# Shaping an antibody interface against MoaD

The target is MoaD from Methanomicrobia, the small sulfur-carrier subunit of molybdopterin synthase. Its site is a largely hydrophobic face of β-strands, bordered by loops and a helix.

Target sequence: MKIKVKAFATLREVMDMQVDLDIMEGATVGTLLSELTGRYAGLGVLIFDGPDSLRKFVNILRNGRNIEFLAGLDTALADGDLIALFPPAAGG

Starting antibody Fv: VH: EVQLVQSGAEVKKPGSSVKVSCKASGYTSSYQYISWVRQAPGQGLEWMGVILPFLGIANYAQKFQGRVTITADESTSTAYMELSSLRSEDTAVYYCARSDVYYPRYLEYWGQGTLVTVSS VL: NFMLTQPHSVSESPGKTVTISCTRSSGSIGSLGAQWYQQRPGSAPTTVIYESSKRASGVPDRFSGSIDSSSNSASLTISGLKTEDEADYYCQSIHINGVNKVFGGGTKLTVL

Backbone model:
């Protein structure tokens, strides 16, 4: 399935601002982040503070909806999804 | 420090459309949600919908689905709300309000409001 | 798909304390949060409380917000009431979809 990823703020310093990915059917947001951190050195330290643990104030939107209102990292992806990635707030 | 300045009052006939603008100015964090909220005379606040300009995604309250269109022009920092098939009960003050992507639950800054009067 | 219910009006004397309730019909108000806005006649609303208990910049500490999980309600408490507190107060919460917002019907506070 095809996923579009948009990176914002300081994440653009360590990854492309827009990435188109083909990933396996049944993938989750967590699966997608593993693919991205494998592709972009330095991304993992900006968004994770431990295995399967996002840093506070990292925001991930699936089609405009924050994953905190979905299933978090277990949120299922669908073909054509737009995933927006935000690092912790500036000055935070 | 963020200001939301809305377009001026309008008088409309039933069945027509209105388009209200909301221009953001001042220093702000980069990524904002712009909501539209209306208030009929003597009534409460009613949330109509939102746009995420940095994604080009809009979402609407069910009551307004099919009649409201919310758009944005990032180059001018301006959001628009268009309400079609106007009726007398659409007479209200229309506010724009903004949330930060990091604090999506609340409406931090409000525009001054735009009175739309629908009369025959 | 939910409602926020507020009393239509409340009144109290200067120097006293008033509490305005906001009951959510479905979904946990504790996890989804509540916001409070003050609206004076002829003015746009302004934020008083956000994220259930946090005061907006410039809001006096006599304004406080709280959650009661057992009744699925939020409360705005104003102590040391002043005549300038006379306004309409709206609670607001977020839909479980994380995008849509809903307002309560509003409460008219009269300071007698």
């Amino acid at each position: 399935m095809k996923i579009k990823v948009k990176a914002f703020a300081t994440l653009r310093e360590v990854m492309d601002m827009q990435v188109d990915l083909d990933i396996m059917e049944g993938a989750t947001v967590g699966t997608l982040l593993s693919e991205l951190t494998g592709r972009y050195a330095g991304l993992g330290v900006l968004i994770f503070d431990g295995p399967d643990s996002l840093r506070k104030f990292v925001n991930i939107l699936r089609n405009g909806r924050n994953i905190e209102f979905l299933a978090g990292l277990d949120t299922a992806l669908a073909d054509g999804d737009l995933i927006a990635l935000f690092p912790p707030a500036a000055g935070g | 420090e963020v200001q939301l300045v809305q377009s001026g009052a309008e008088v409309k006939k039933p069945g027509s459309s209105v388009k209200v603008s909301c221009k953001a100015s001042g220093y702000t964090s980069s990524y904002q949600y712009i909501s539209w909220v209306r208030q009929a005379p003597g009534q409460g606040l009613e949330w109509m919908g939102v746009i995420l300009p940095f994604l080009g995604i809009a979402n609407y309250a069910q009551k307004f689905q099919g009649r409201v269109t919310i758009t944005a022009d990032e180059s001018t920092s301006t959001a628009y709300m268009e309400l079609s098939s106007l009726r007398s009960e659409d007479t209200a003050v229309y506010y724009c309000a903004r949330s930060d992507v990091y604090y999506p639950r609340y409406l931090e800054y409000w525009g001054q409001g735009t009175l739309v009067t629908v009369s025959s | 798909n939910f409602m926020l219910t507020q009393p239509h009006s409340v009144s109290e004397s200067p120097g006293k304390t008033v509490t305005i309730s906001c009951t959510r019909s479905s979904g946990s108000i504790g996890s989804l949060g509540a916001q409070w806005y003050q609206q004076r006649p002829g003015s746009a609303p302004t934020t008083v409380i956000y994220e259930s208990s946090k005061r907006a910049s410039g809001v006096p500490d006599r304004f406080s917000g709280s959650i009661d999980s057992s009744s699925n309600s939020a409360s705005l408490t104003i102590s040391g009431l002043k005549t300038e507190d006379e306004a309409d107060y709206y609670c607001q919460s977020i839909h479980i979809n994380g995008v849509n917002k809903v307002f309560g019907g509003g409460t008219k506070l009269t300071v007698l």

All structures and binding outcomes described here come from computational prediction, and none is measured. Antibody residues are marked HC (heavy chain) or LC (light chain) and numbered sequentially along each chain; unmarked residues belong to the target.

At the outset, the first two heavy-chain binding loops, CDR-H1 and CDR-H2, cover the strands around Phe8, Leu61 and Phe86. CDR-H3 reaches from Phe86 to the helix at Glu68 and Phe69, where the light chain joins it.

## The light chain and CDR-H3, from helix to strands

Round 1 swaps LC Ile96 to Gln and LC Asn97 to Tyr. The isoleucine grazes Arg65 and Phe69, while the asparagine hydrogen-bonds to Arg65 through its own backbone. With these swaps, the modelled complex seems far more loosely bound. No reliable pose emerges, so the cause is unclear, although tyrosine may be too bulky here.

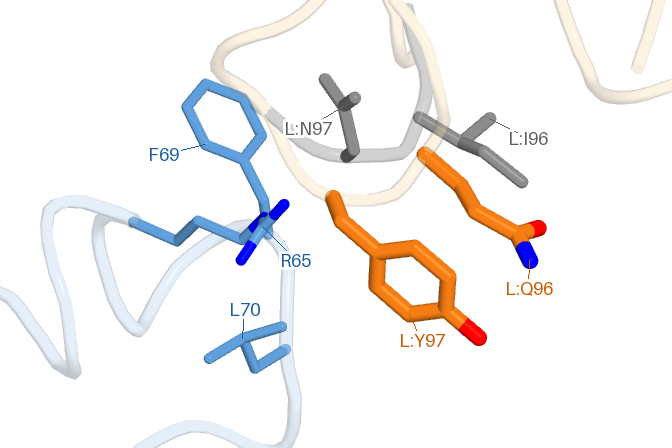
LC Ile96 to Gln and LC Asn97 to Tyr near Arg65, Phe69 and Leu70, with old side chains gray, new ones orange and target residues blue. Throughout, dashed lines are the polar contacts of just the one model drawn; the text counts only contacts that most of the models share.

Round 2 swaps LC Leu32 to Gly, at a residue resting against Phe69. Grafting this onto the best design so far, still the starting one, loosens its predicted grip. The new pose is uncertain, but glycine has no side chain and presumably leaves part of the Phe69 ring uncovered.

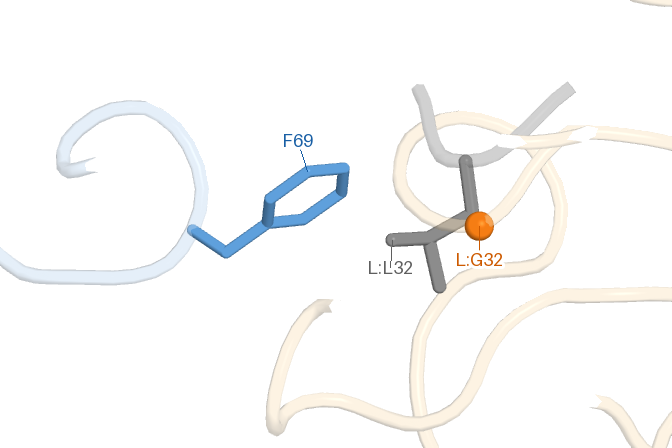
LC Leu32 to Gly beside Phe69.

Round 3 combines HC Val101 to Met with LC Ile96 to Tyr. The valine lies against Phe86, and the isoleucine skims Arg65 and Phe69. What the pair does to predicted binding is weaken it. Both replacements are larger and may fit poorly, but without a dependable structure neither can be singled out.

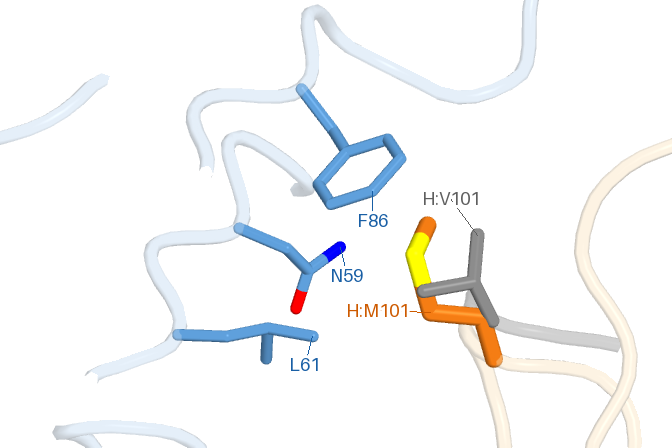
HC Val101 to Met near Asn59, Leu61 and Phe86.

Round 4 swaps HC Tyr102 to Asp and LC Gly98 to Arg. The tyrosine contacts Phe86, Pro88 and Ala89 and hydrogen-bonds to the Pro87 backbone; the glycine only brushes Phe69. Under these swaps, the interface is expected to become much weaker. The arrangement is unresolved, and losing either the ring's packing or the glycine's backbone freedom could be responsible.

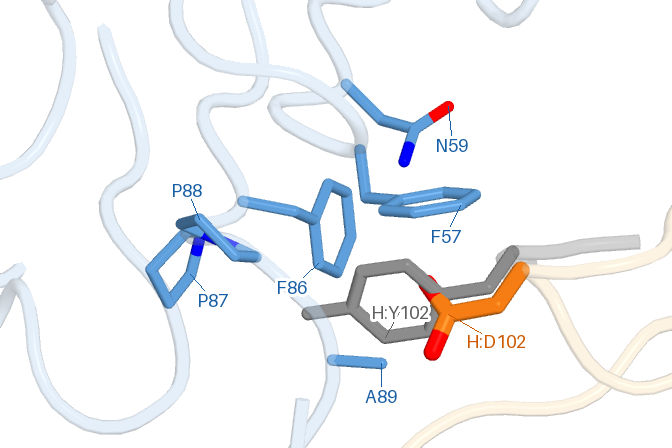
HC Tyr102 to Asp, laid onto the earlier pose, with Phe57, Asn59 and Phe86 through Ala89.

Round 5 swaps LC Asn97 to Trp, at the residue whose backbone bonds to Arg65. The computed result is a large loss in binding relative to the best design so far. Its contacts cannot be assigned, but this single swap supports the suspicion from round 1 that the turn has little room for an aromatic ring.

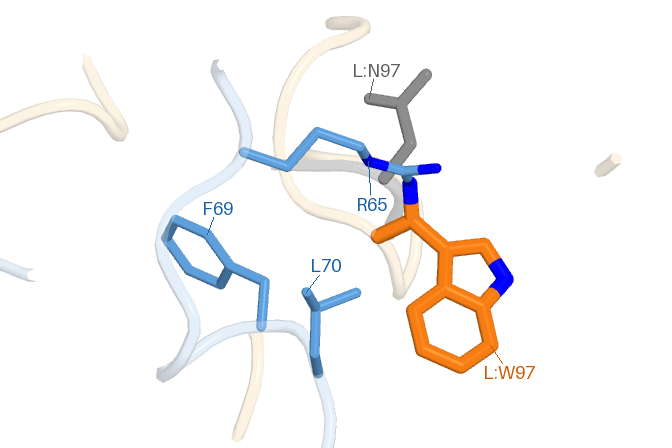
LC Asn97 to Trp near Arg65, Phe69 and Leu70.

## The heavy chain over the strands and flanking loops

Round 6 swaps HC Phe54 to Ser and HC Arg105 to His. The phenylalanine sits among Phe8, Leu61 and Phe86, while the arginine forms a salt bridge with Glu68 and leans on Phe69. The predicted effect on binding is strongly unfavorable. No trustworthy pose results. Serine cannot fill the ring's space, and histidine is shorter than arginine and mostly neutral, so either swap could account for the loss.

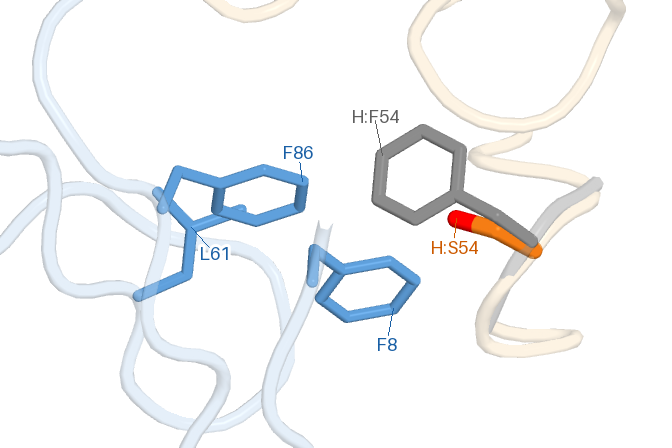
HC Phe54 to Ser among Phe8, Leu61 and Phe86.

Round 7 swaps HC Leu52 to Ala and HC Ile57 to Thr, at residues touching Gly64 and Asn63, respectively. With both, the modelled complex seems much more loosely bound. Its geometry is uncertain, but the smaller side chains probably cover this target loop less fully.

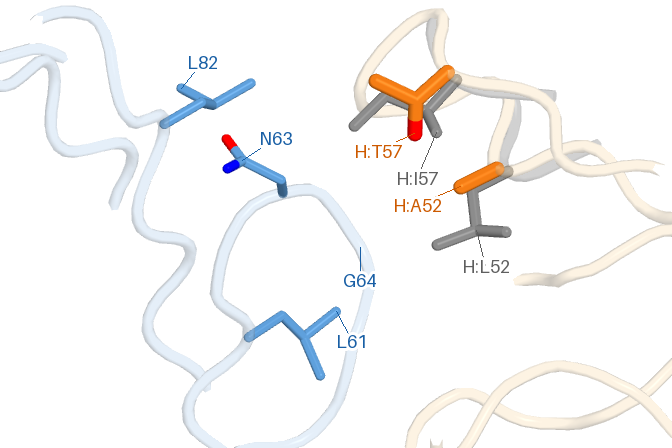
HC Leu52 to Ala and HC Ile57 to Thr near Leu61, Asn63, Gly64 and Leu82.

Round 8 swaps HC Tyr102 to Lys, replacing the ring that lies along Phe86 through Ala89. Placing it in the best design so far loosens the predicted grip. No clear pose is found, and a long, flexible cation may simply suit this spot poorly.

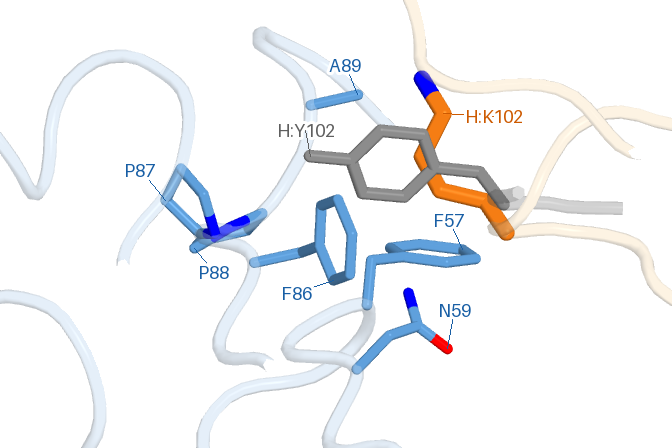
HC Tyr102 to Lys with Phe57, Asn59 and Phe86 through Ala89.

Round 9 swaps HC Val101 to Ile and HC Tyr102 to Asn. Both original residues touch Phe86, and the tyrosine also reaches Pro87, Pro88 and Ala89. What these swaps do to predicted binding is strengthen it greatly, and both are carried forward.

HC Ile101 keeps Phe86 and adds Asn59. HC Asn102 gives up the tyrosine's partners, instead resting on Phe57 and hydrogen-bonding to Asn59. Nearby, HC Tyr103 now meets Phe57 and HC Pro104 meets Phe69, although HC Phe54 loses Phe8 and HC Leu55 loses Leu82. A slightly larger branched residue beside a compact polar one apparently lets more of CDR-H3 settle against the target, though their separate contributions are unknown.

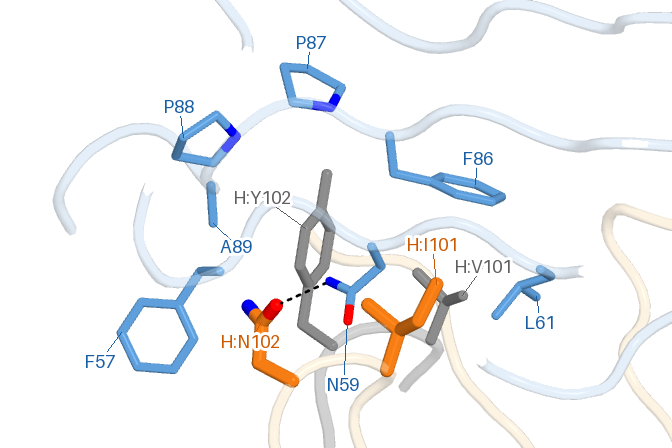
HC Val101 to Ile and HC Tyr102 to Asn with Phe57, Asn59, Leu61 and Phe86 through Ala89.

## The aromatic cluster and the CDR-L3 rim

Round 10 swaps HC Phe54 to His and LC Ile96 to Leu. The phenylalanine now contacts Leu61 and Phe86, and the isoleucine still grazes Arg65 and Phe69. Under this pair, the interface is predicted to become far weaker. There is no reliable pose; a polar ring may suit the hydrophobic patch badly, but the leucine could also contribute.

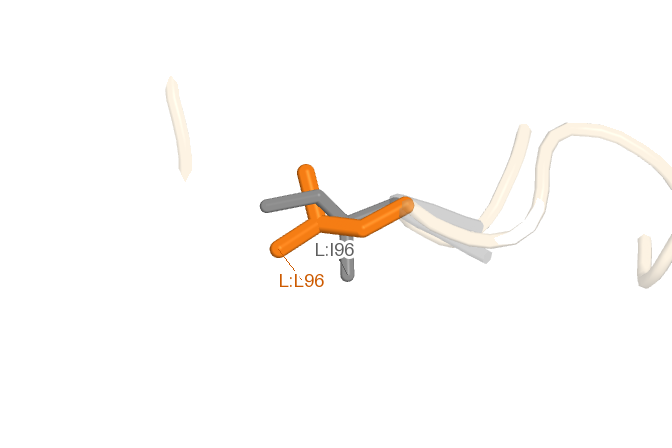
LC Ile96 to Leu, laid onto the earlier pose, with no target residue near enough to draw.

Round 11 swaps HC Tyr31 to Phe and LC Asn97 to Val. In the best design so far, the tyrosine touches Phe8, Ala9 and Phe86 and hydrogen-bonds to the Ala9 backbone, while the asparagine's backbone bonds to Arg65. The result is a large loss in computed binding. HC Phe31 retains both aromatic neighbors but loses Ala9. LC Val97 keeps the backbone bond, yet LC Leu32 leaves Phe69. The missing hydroxyl, a shifted light chain or both may be responsible.

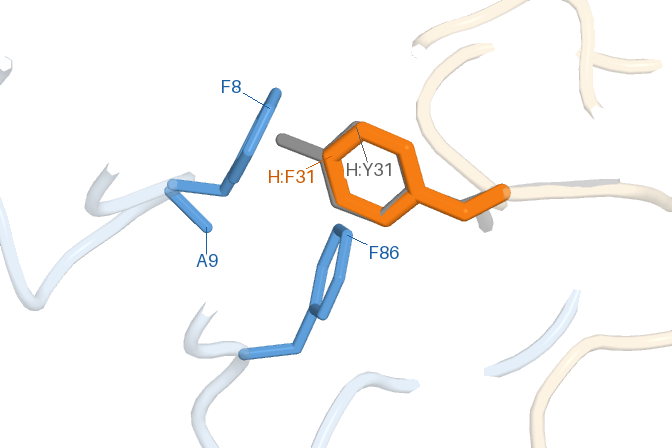
HC Tyr31 to Phe beside Phe8, Ala9 and Phe86.

Round 12 swaps LC Ile96 to Ser, at the residue skimming Arg65 and Phe69. The predicted effect on binding is favorable, and the swap joins the best design so far. Serine only brushes Phe69, so the contacts do not explain the gain. A small polar residue may suit this peripheral turn better; the larger glutamine, tyrosine and leucine appear only alongside other swaps.

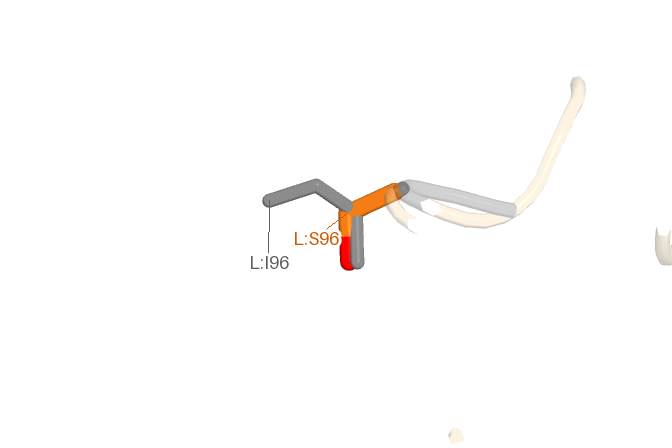
LC Ile96 to Ser, with no target residue near enough to draw.

## The strand face and its margins

Round 13 swaps HC Leu55 to Glu and LC Val99 to Pro. The leucine lies on Phe8 and Ala84, and the valine lightly touches Gly64 and Arg65. With these swaps, the modelled complex seems far more loosely bound. Its pose is undetermined. Burying a carboxylate on a nonpolar surface would be costly, and proline might distort CDR-L3.

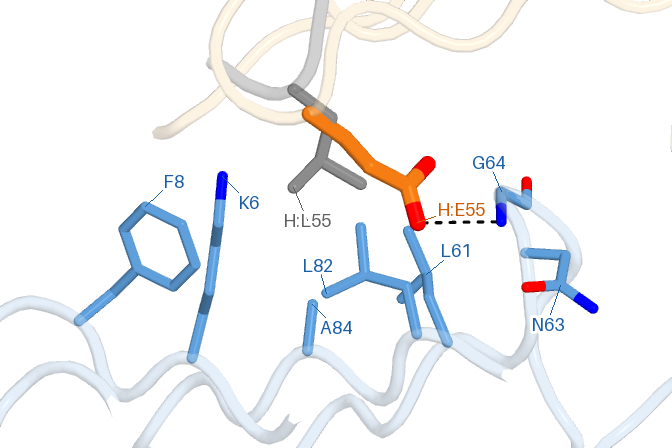
HC Leu55 to Glu among target residues including Lys6, Phe8, Leu61, Leu82 and Ala84.

Round 14 swaps HC Tyr31 to Leu, replacing the partner of Phe8, Ala9 and Phe86. Grafting it onto the best design so far greatly loosens the predicted grip. The leucine makes no lasting contact. CDR-H2 contacts shift too, as HC Phe54 regains Phe8 and HC Leu55 trades Phe8 for Leu82. Leucine lacks the tyrosine's reach and hydroxyl, which probably anchor this edge.

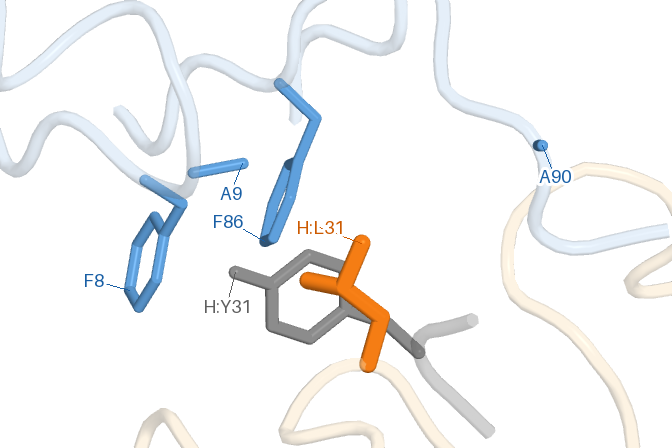
HC Tyr31 to Leu near Phe8, Ala9, Phe86 and Ala90.

Round 15 swaps HC Leu55 to Tyr and LC Gly98 to Asp. The leucine covers Phe8 and Ala84, while the glycine grazes Phe69. What the pair does to predicted binding is weaken it sharply. With no dependable pose, crowding by the tyrosine and strain in the light-chain turn are both plausible.

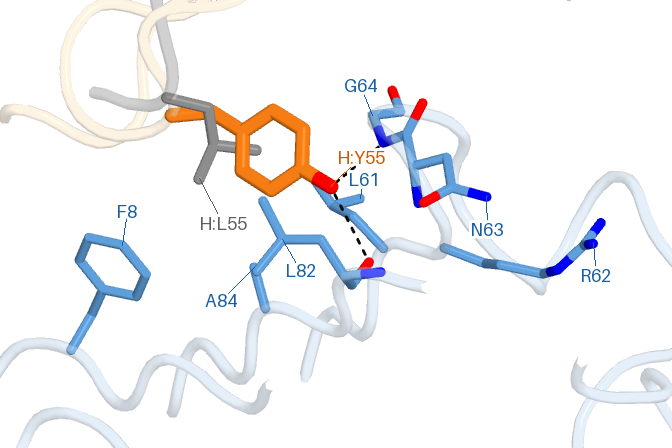
HC Leu55 to Tyr near Phe8, Leu61 through Gly64, Leu82 and Ala84.

Round 16 swaps HC Asn102 to Asp, at the residue resting on Phe57 and bonding to Asn59. Under this swap, the interface is expected to become neither appreciably stronger nor weaker, and asparagine stays. Aspartate makes the same contacts, suggesting that compact shape and hydrogen bonding matter more than neutrality. The loss in round 4 may therefore reflect LC Arg98 or the different surrounding sequence.

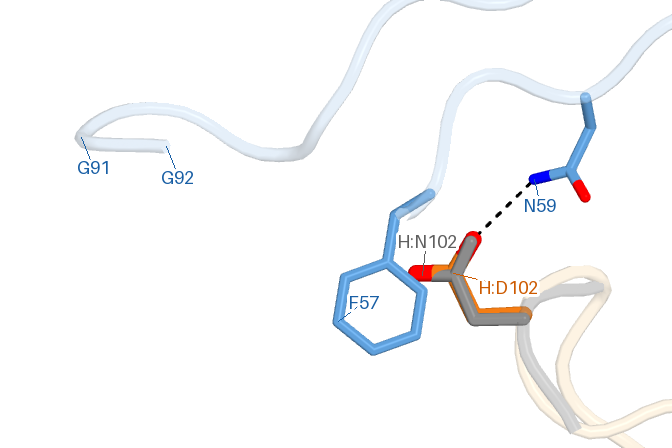
HC Asn102 to Asp with Phe57, Asn59, Gly91 and Gly92.

Round 17 swaps HC Ser30 to Tyr and HC Tyr31 to Leu. The serine has no stable target contact, whereas HC Tyr31 engages Phe8, Ala9 and Phe86. The computed result is a loss in binding relative to the best design so far. HC Tyr30 just reaches Phe86, HC Leu31 again finds no partner, and HC Phe54 regains Phe8. The loss is milder than in round 14, so the neighboring ring may partly compensate.

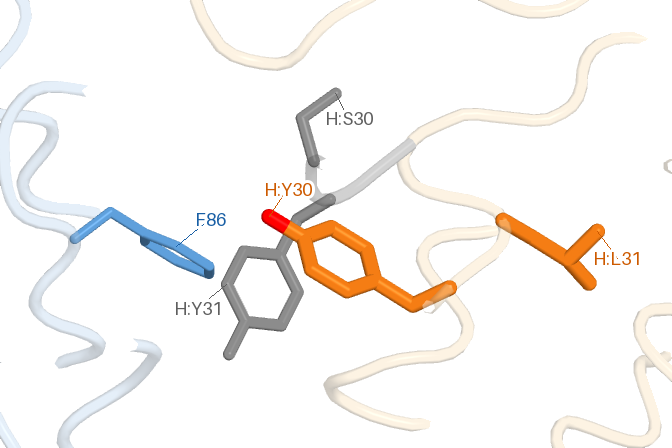
HC Ser30 to Tyr and HC Tyr31 to Leu near Phe86, with the old binder laid onto the new pose.

## The interface as a whole

The best design overall carries HC Val101 to Ile, HC Tyr102 to Asn and LC Ile96 to Ser. It is predicted to bind far better than the start, with a confidently modelled interface.

Final sequence: VH: EVQLVQSGAEVKKPGSSVKVSCKASGYTSSYQYISWVRQAPGQGLEWMGVILPFLGIANYAQKFQGRVTITADESTSTAYMELSSLRSEDTAVYYCARSDINYPRYLEYWGQGTLVTVSS VL: NFMLTQPHSVSESPGKTVTISCTRSSGSIGSLGAQWYQQRPGSAPTTVIYESSKRASGVPDRFSGSIDSSSNSASLTISGLKTEDEADYYCQSIHSNGVNKVFGGGTKLTVL

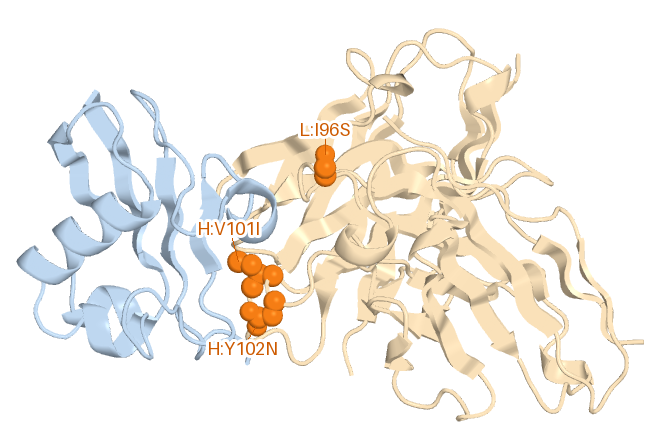
The final complex, with the target pale blue, the binder pale orange and side chains that differ from the start as orange spheres.

On the strands, the predictions favor a ring with a hydroxyl at HC Tyr31, meeting Phe8, Phe86 and the Ala9 backbone, together with nonpolar HC Phe54 and HC Leu55. Aliphatic HC Leu52 and HC Ile57 cover the adjoining loop. In CDR-H3, they favor branched HC Ile101 followed by a compact asparagine or aspartate that bonds to Asn59. At the helix, positively charged HC Arg105 pairs with Glu68, while HC Pro104, LC Leu32 and LC Ile94 surround Phe69. Small, polar LC Ser96 suits the rim.

Single swaps argue against leucine in place of HC Tyr31, lysine at HC position 102, glycine at LC Leu32 and tryptophan at LC Asn97. Paired swaps argue, less firmly, against shrinking, enlarging or adding polarity to the hydrophobic CDR-H2 contacts, and against placing a charge at LC Gly98.